The starting design was a 63-residue minibinder modelled against profilin, an actin-binding protein, from a Leotiomycetes fungus.

Target sequence: MSWQAYVDDSMIGSGHADKGAIFGFDDLGMWASSTGFNITPEEIKVIHDALNSANLEKLQSEGIFIAGVKYVFSNKGVRSLYARKGTEGVVIVNTAKTILIAHHNDTMIAGNCSTVIEGLADYLGSSGY

Starting binder: SQRALIKRFRKEGIKKLKKHGASEKQIKDFNDFADSLKSEPLSDIQLIAKPILKVIDIIASMQ

Here is the predicted structure of the unmutated complex.
């Protein structure tokens, strides 16, 4: 429940994401998700494996599926994945204990969404997550 | 300025943490986080400050 406010009030409340979710990094359990943002166990497992892999071939050829929607792979960082569908997109950032997933719509700037989610991840890390 | 924004962010964050009974370790960890923002562009700090302050209110209520 309190992780739900993290999604609703911090991620979405920033104005730079319209949907969000948090999963446990180790068990891939869903800690919170915005309404209708139904990320499946298979989707989160693919995401987890991609975050841990140096090989980008599959991401580049097949994209990333989030809540049943396919996004074209854009970029991977050390702890992050970015993918786009036109002017919409997803930002995925992990910490030691979590995976943060945010969606930005066509009124939002991808760079601002990523900055907010990366900043939230940094704060979680400083707090032991 | 970057320095002024970090100062306001630190002051507001510590106020919220103390209101919710945060430990000295939690306050130290927050101060360390605020110090780390000195290496970030002002525009990035402007984007993340309010979302993080909201998280402090939320997390503090969780115990």
């Amino acid at each position: 429940m309190s992780w739900q406010a993290y999604v609703d009030d911090s991620m979405i409340g920033s104005g730079h994401a319209d949907k969000g979710a948090i999963f446990g990094f180790d068990d891939l359990g869903m800690w919170a998700s915005s309404t209708g943002f139904n990320i499946t166990p298979e989707e989160i497992k693919v995401i987890h494996d991609a975050l841990n892999s140096a090989n980008l071939e599959k991401l580049q050829s097949e994209g990333i599926f989030i809540a049943g929607v396919k996004y074209v792979f854009s970029n991977k960082g050390v702890r992050s994945l970015y993918a786009r569908k036109g002017t919409e997109g997803v930002v995925i950032v992990n910490t030691a204990k979590t995976i943060l997933i945010a969606h930005h719509n066509d009124t939002m700037i991808a760079g601002n969404c990523s900055t907010v989610i990366e900043g939230l991840a940094d704060y979680l890390g400083s707090s032991g997550y | 300025s970057q320095r002024a924004l970090i100062k306001r962010f630190r002051k507001e964050g510590i106020k919220k943490l103390k209101k919710h009974g945060a430990s000295e370790k939690q306050i130290k960890d927050f101060n360390d986080f605020a110090d780390s923002l000195k290496s970030e562009p002002l525009s990035d700090i402007q984007l993340i400050a309010k979302p993080i302050l909201k998280v402090i209110d939320i997390i503090a209520s969780m115990q």

The binder's third helix supplied most of the interface. Its D44, L47 and I48 gathered around target T115, P51 sat against target S10, S14 and L120, and I58 and M62 reached the target's N-terminal end. Binder I52, V55 and I56 met target Y123, as did F30 and F33 from helix 2. All structures and binding effects described here were computed, not measured.

## Round 1: I48H

The I48H variant was built from the starting design, the first parent, and was predicted to be a far weaker binder. In helix 3, the isoleucine had rested on target T115 and G119. With histidine the binder could not be placed reliably, leaving no contacts to explain the loss.

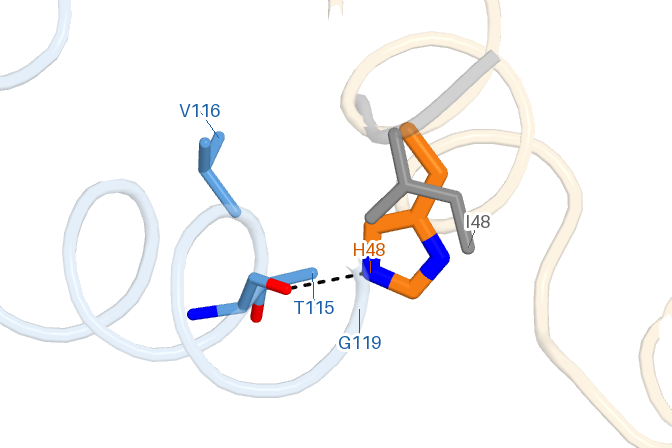
I48H beside target T115, V116 and G119, with the old side chain gray, the new one orange and target residues blue. These views use one predicted model apiece and draw its polar contacts as dashes; the text goes by what most predictions agree on, which may be fewer bonds.

## Round 2: P51W

The binder was modified through P51W, and its predicted affinity fell sharply. Proline had nestled against target S14 and L120 while its backbone hydrogen-bonded to target S10. The variant had no dependable binding geometry, probably because an indole ring was too bulky for such a close approach.

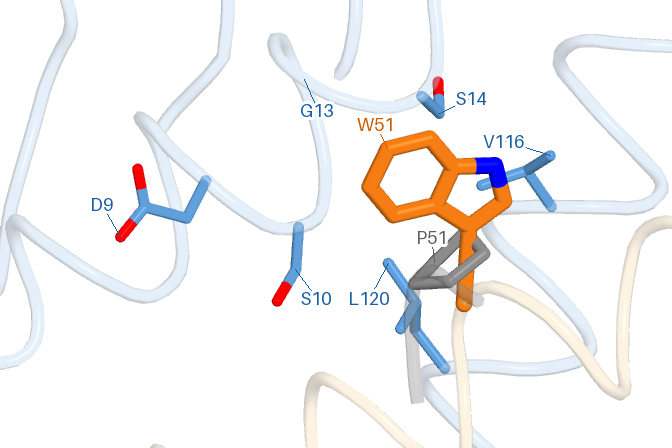
P51W with target S10, S14, V116 and L120.

## Round 3: D44F

D44F was assessed next, and its computed binding was far weaker than the parent's. Both side chains touched target T115 from the beginning of helix 3, so the contacts did not explain the drop. Aspartate often stabilizes a helix's first turn, a role phenylalanine may have failed to fill.

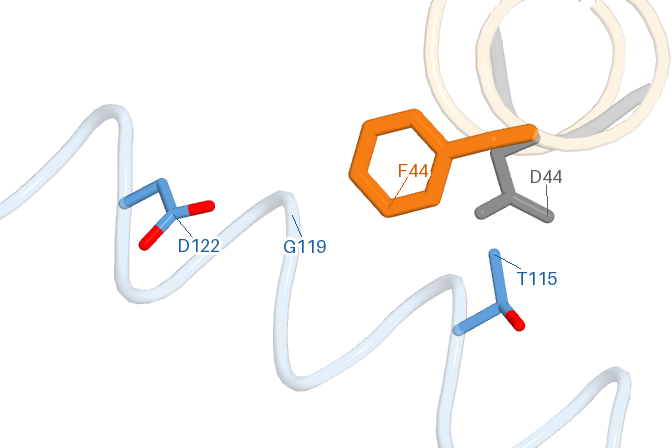
D44F near target T115, G119 and D122.

## Round 4: I58W

Given I58W, the model expected diminished binding. Isoleucine had touched target A5, whereas tryptophan lay against target S2 and W3 and hydrogen-bonded to S2. Further contacts appeared, including binder I59 with target Y123, but a longer contact list evidently did not mean a better fit.

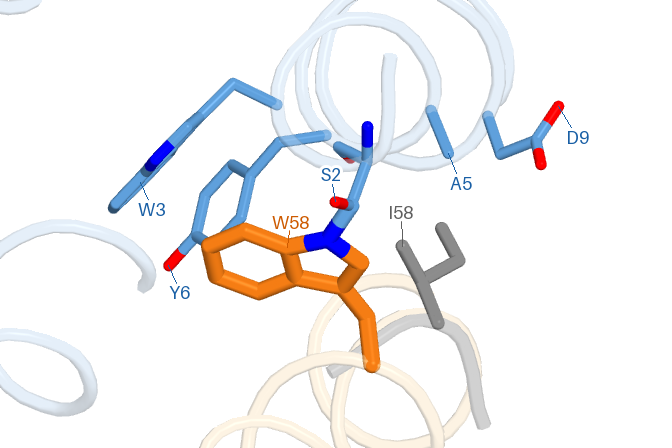
I58W among target S2, W3, A5 and Y6.

## Round 5: M62N

The M62N variant showed essentially unchanged predicted binding. Near the binder's C-terminus, methionine's contact with target S2 gave way to packing against target M1 and a hydrogen bond to its backbone. The exchange seemed roughly even, and the parent kept methionine.

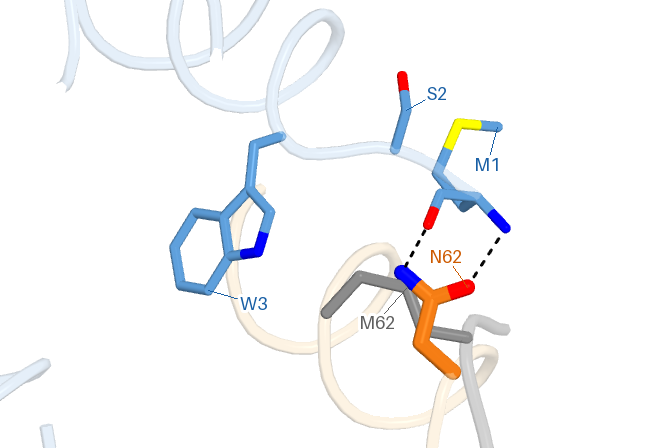
M62N beside target M1, S2 and W3.

## Round 6: F33P

Built from the same parent, F33P was modelled as a much weaker binder. The phenylalanine had reached from helix 2 to target D122, Y123 and S126, and no convincing complex emerged without it. Proline removed that aromatic surface and, lacking a backbone NH, may also have disrupted the helix.

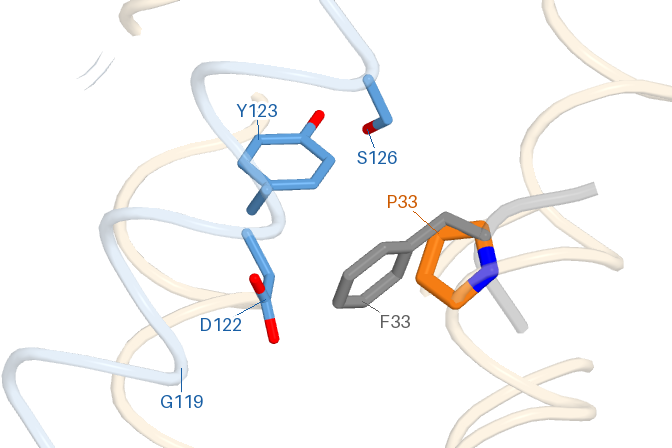
F33P facing target D122, Y123 and S126.

## Round 7: I52T

With I52T, predicted affinity fell steeply. Isoleucine had leaned on target Y123, while the variant's position on the target was uncertain. Threonine is also branched, but smaller and polar, so it probably made a poorer partner for the tyrosine ring.

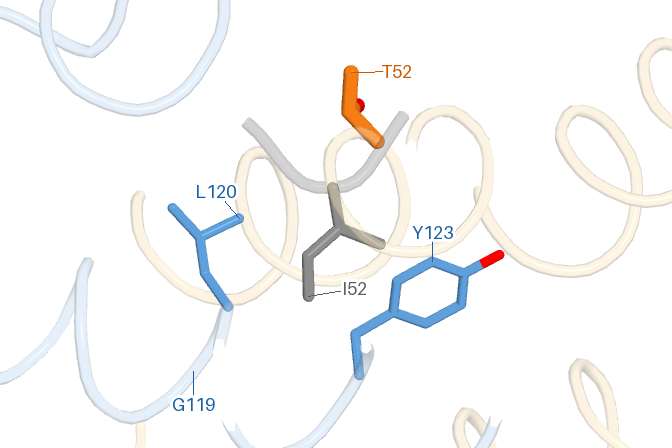
I52T laid onto the parent's pose, with target G119, L120 and Y123.

## Round 8: E40K

When E40K was assessed, its predicted binding was stronger than the parent's. The glutamate, in a binder loop, had made no consistent target contact. Lysine just grazed target D122, and binder I52 gained contact with target L120. Swapping a negative charge for a positive one near an aspartate plausibly helped, since charges interact even without close packing. This variant became the parent.

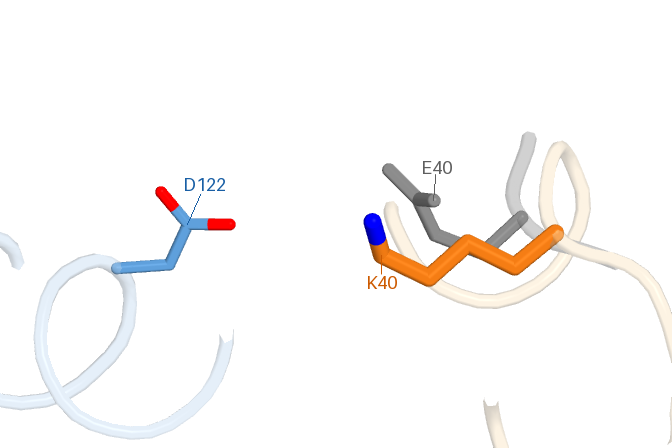
E40K and target D122.

## Round 9: M62Q

For M62Q, the model expected reduced binding. In this parent, methionine rested on target S2 and W3, while glutamine only brushed target M1, W3 and Y129. Binder I52 also lost target L120, although binder F33 gained target S126. Since asparagine had been tolerated, looser packing seemed a likelier cause than polarity alone.

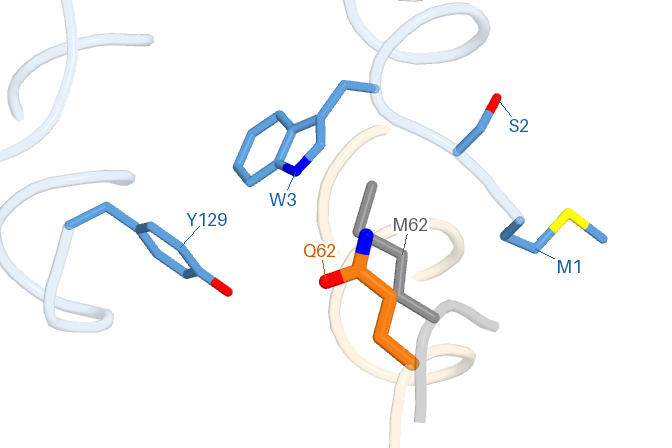
M62Q with target M1, S2, W3 and Y129.

## Round 10: I56V

The I56V variant showed about the same computed binding as the parent. Valine, one carbon smaller, still reached target Y123 from helix 3, suggesting that the extra carbon contributed little. The mutation was not retained.

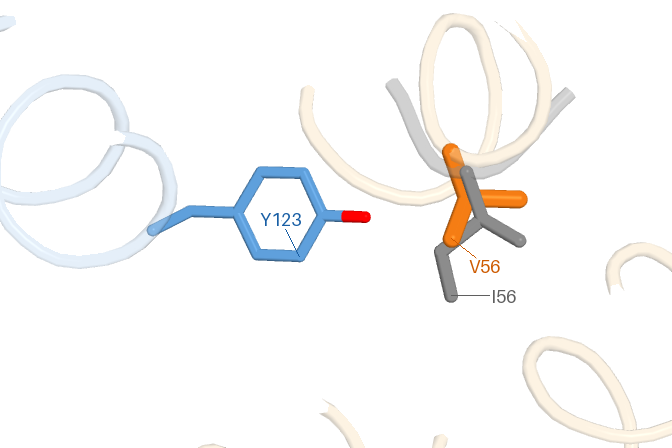
I56V next to target Y123.

## Round 11: D29T

The D29T variant was made from the parent and was predicted to be the stronger binder. Both residues touched target S126 from helix 2, so the contacts offered no clear reason. Removing a negative charge on the side facing target D122 might have helped. D29T was carried forward with E40K.

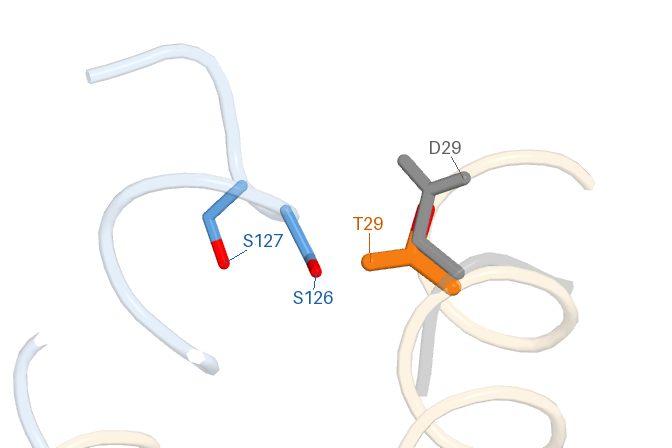
D29T near target S126 and S127.

## Round 12: V55A

The binder was altered through V55A, and its predicted affinity rose. Alanine kept valine's contacts with target Y6 and Y123 and added a backbone hydrogen bond to target S10. Binder K40 formed a salt bridge with target D122, and binder I52 and I58 gained target G119 and M1, respectively, while binder T29, F30 and I48 gave up contacts. The smaller side chain apparently let helix 3 settle differently against the target. V55A joined the parent.

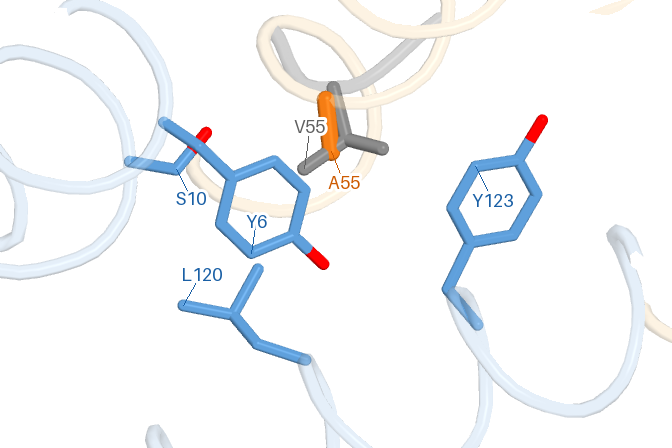
V55A among target Y6, S10, L120 and Y123.

## Round 13: I59V

I59V was examined next, and its modelled binding was on par with the parent's. Valine kept target Y6 and Y123 but no longer reached target W3 and L124. A new hydrogen bond from binder Q63 to the backbone of target S127 may have compensated. Isoleucine stayed.

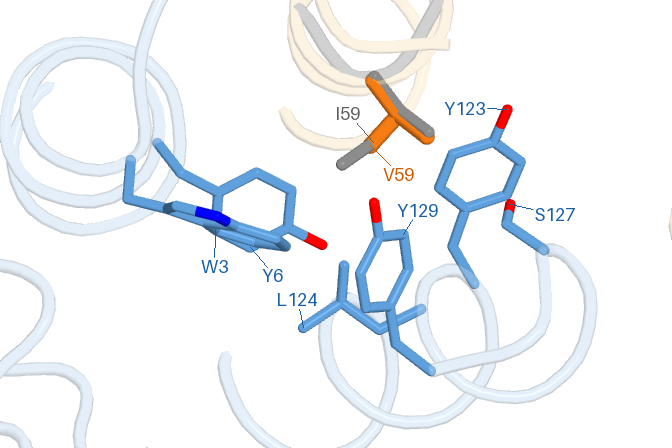
I59V with target W3, Y6, Y123 and L124.

## Round 14: I52Y

Given I52Y, weaker binding was expected. Tyrosine still touched target Y123 but lost target G119. Binder F33 also came away from target Y123, and binder K40 lost its salt bridge. Together with I52T, this suggested a site suited to a medium-sized, nonpolar side chain.

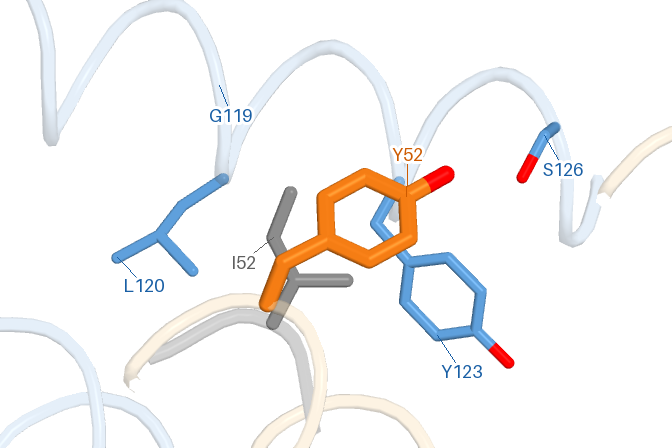
I52Y beside target G119, L120 and Y123.

## Round 15: I48Q

The I48Q variant showed little change in predicted binding and was not adopted. Glutamine preserved the contact with target T115, hydrogen-bonded to its backbone and reached target G119. Polarity alone therefore seemed unlikely to explain the histidine result, although that had come from a different parent.

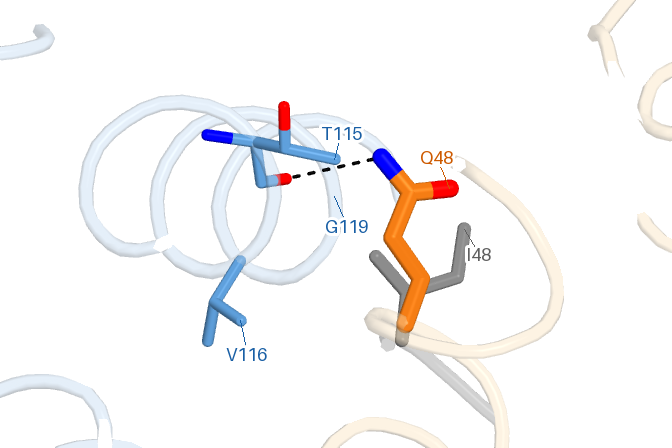
I48Q with target T115, V116 and G119.

## Round 16: P51Q

Built from the parent, P51Q was predicted to be by far the weaker binder. Glutamine retained target S14 and L120 but lost target V116 and the backbone hydrogen bond to target S10. Binder K40 and K54 also parted from target D122 and D9. The longer side chain probably disturbed how the helix sat.

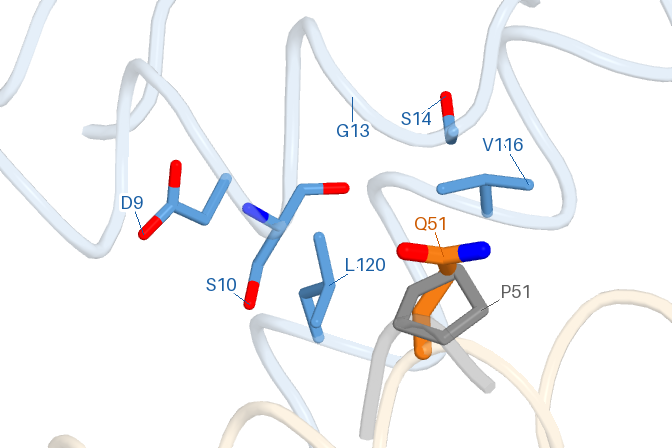
P51Q among target D9, S10, S14, V116 and L120.

## Round 17: I48Y

With I48Y, computed affinity held about steady. Tyrosine spread beyond target T115 onto V116 and G119, but the salt bridge from binder K40 disappeared, perhaps cancelling any benefit. The parent kept isoleucine.

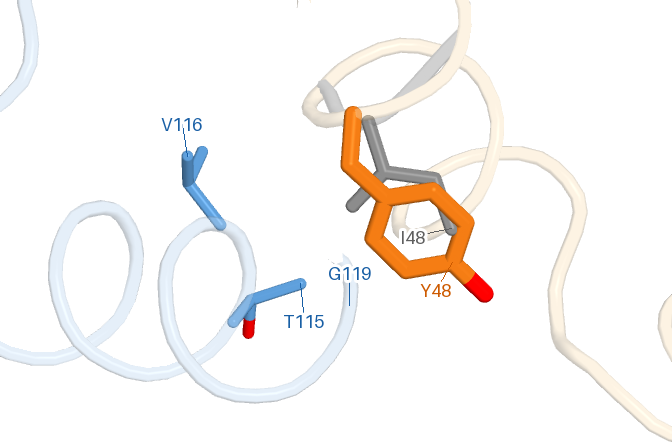
I48Y against target T115, V116 and G119.

## Round 18: P51H

When P51H was assessed, its predicted binding was far below the parent's. Histidine touched target S14 and V116 but lost target L120, and neither binder position 51 nor A55 kept its backbone hydrogen bond to target S10. As with tryptophan and glutamine, proline's compact shape seemed hard to replace.

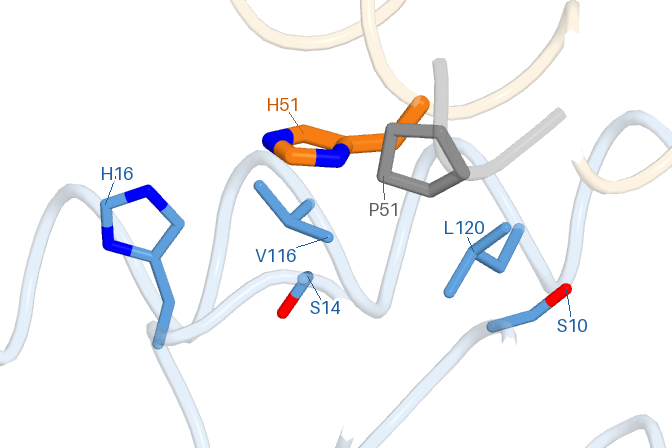
P51H with target S10, S14, V116 and L120.

## Round 19: A55F

Given A55F, the model expected greatly diminished binding. Phenylalanine kept alanine's contacts and added target L124, but the gains that had accompanied V55A at binder K40, I52 and I58 were reversed. With alanine favored over both valine and phenylalanine, bulk here probably kept the helix from settling. The mutation was discarded.

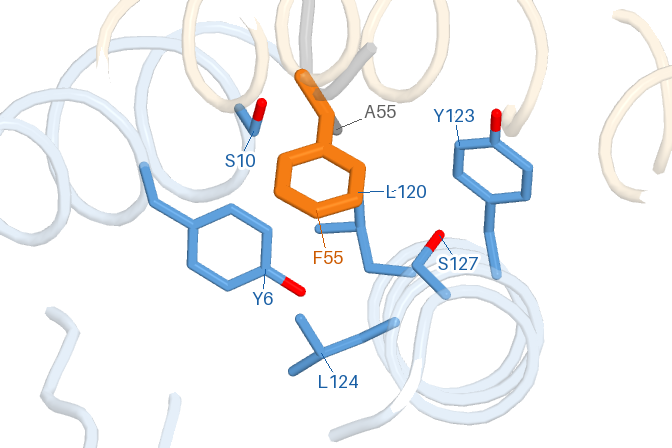
A55F among target Y6, S10, Y123 and L124.

## The final design and the target's preferences

The best design was the round 12 variant, D29T/E40K/V55A, predicted to bind far better than the start, with a confidently modelled interface.

Final binder: SQRALIKRFRKEGIKKLKKHGASEKQIKTFNDFADSLKSKPLSDIQLIAKPILKAIDIIASMQ

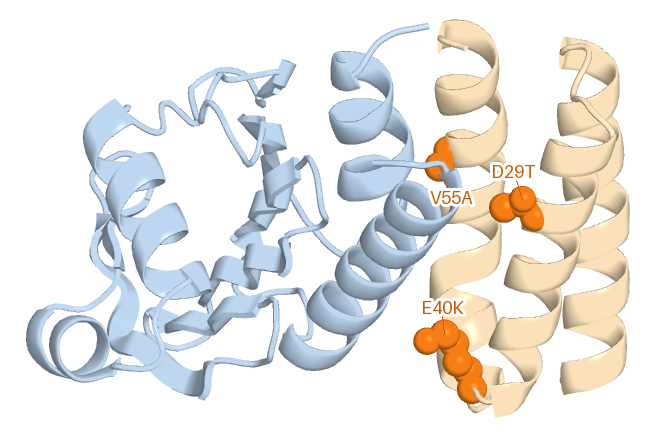
The whole final complex, with the target pale blue, the binder pale orange and the D29T/E40K/V55A side chains as orange spheres.

The predictions favored a binder helix lying close against the target's N- and C-terminal helices, with compact residues at its center: proline at 51 and alanine at 55, both making backbone hydrogen bonds to target S10. Around target Y123 they favored nonpolar packing from binder F33 and I52, with either isoleucine or valine at 56 and 59. At the binder's edges, they preferred lysine at 40 opposite target D122, threonine over aspartate at 29, and aspartate over phenylalanine at 44.

Binder position 48 accepted glutamine or tyrosine and position 62 accepted asparagine, without predicted gain. The predictions argued against bulky replacements at 51, 55 and 58, threonine or tyrosine at 52, proline at 33, glutamine at 62 and, at least in the starting design, histidine at 48. Overall, they favored side chains that fitted the available space over those that merely touched more of the target.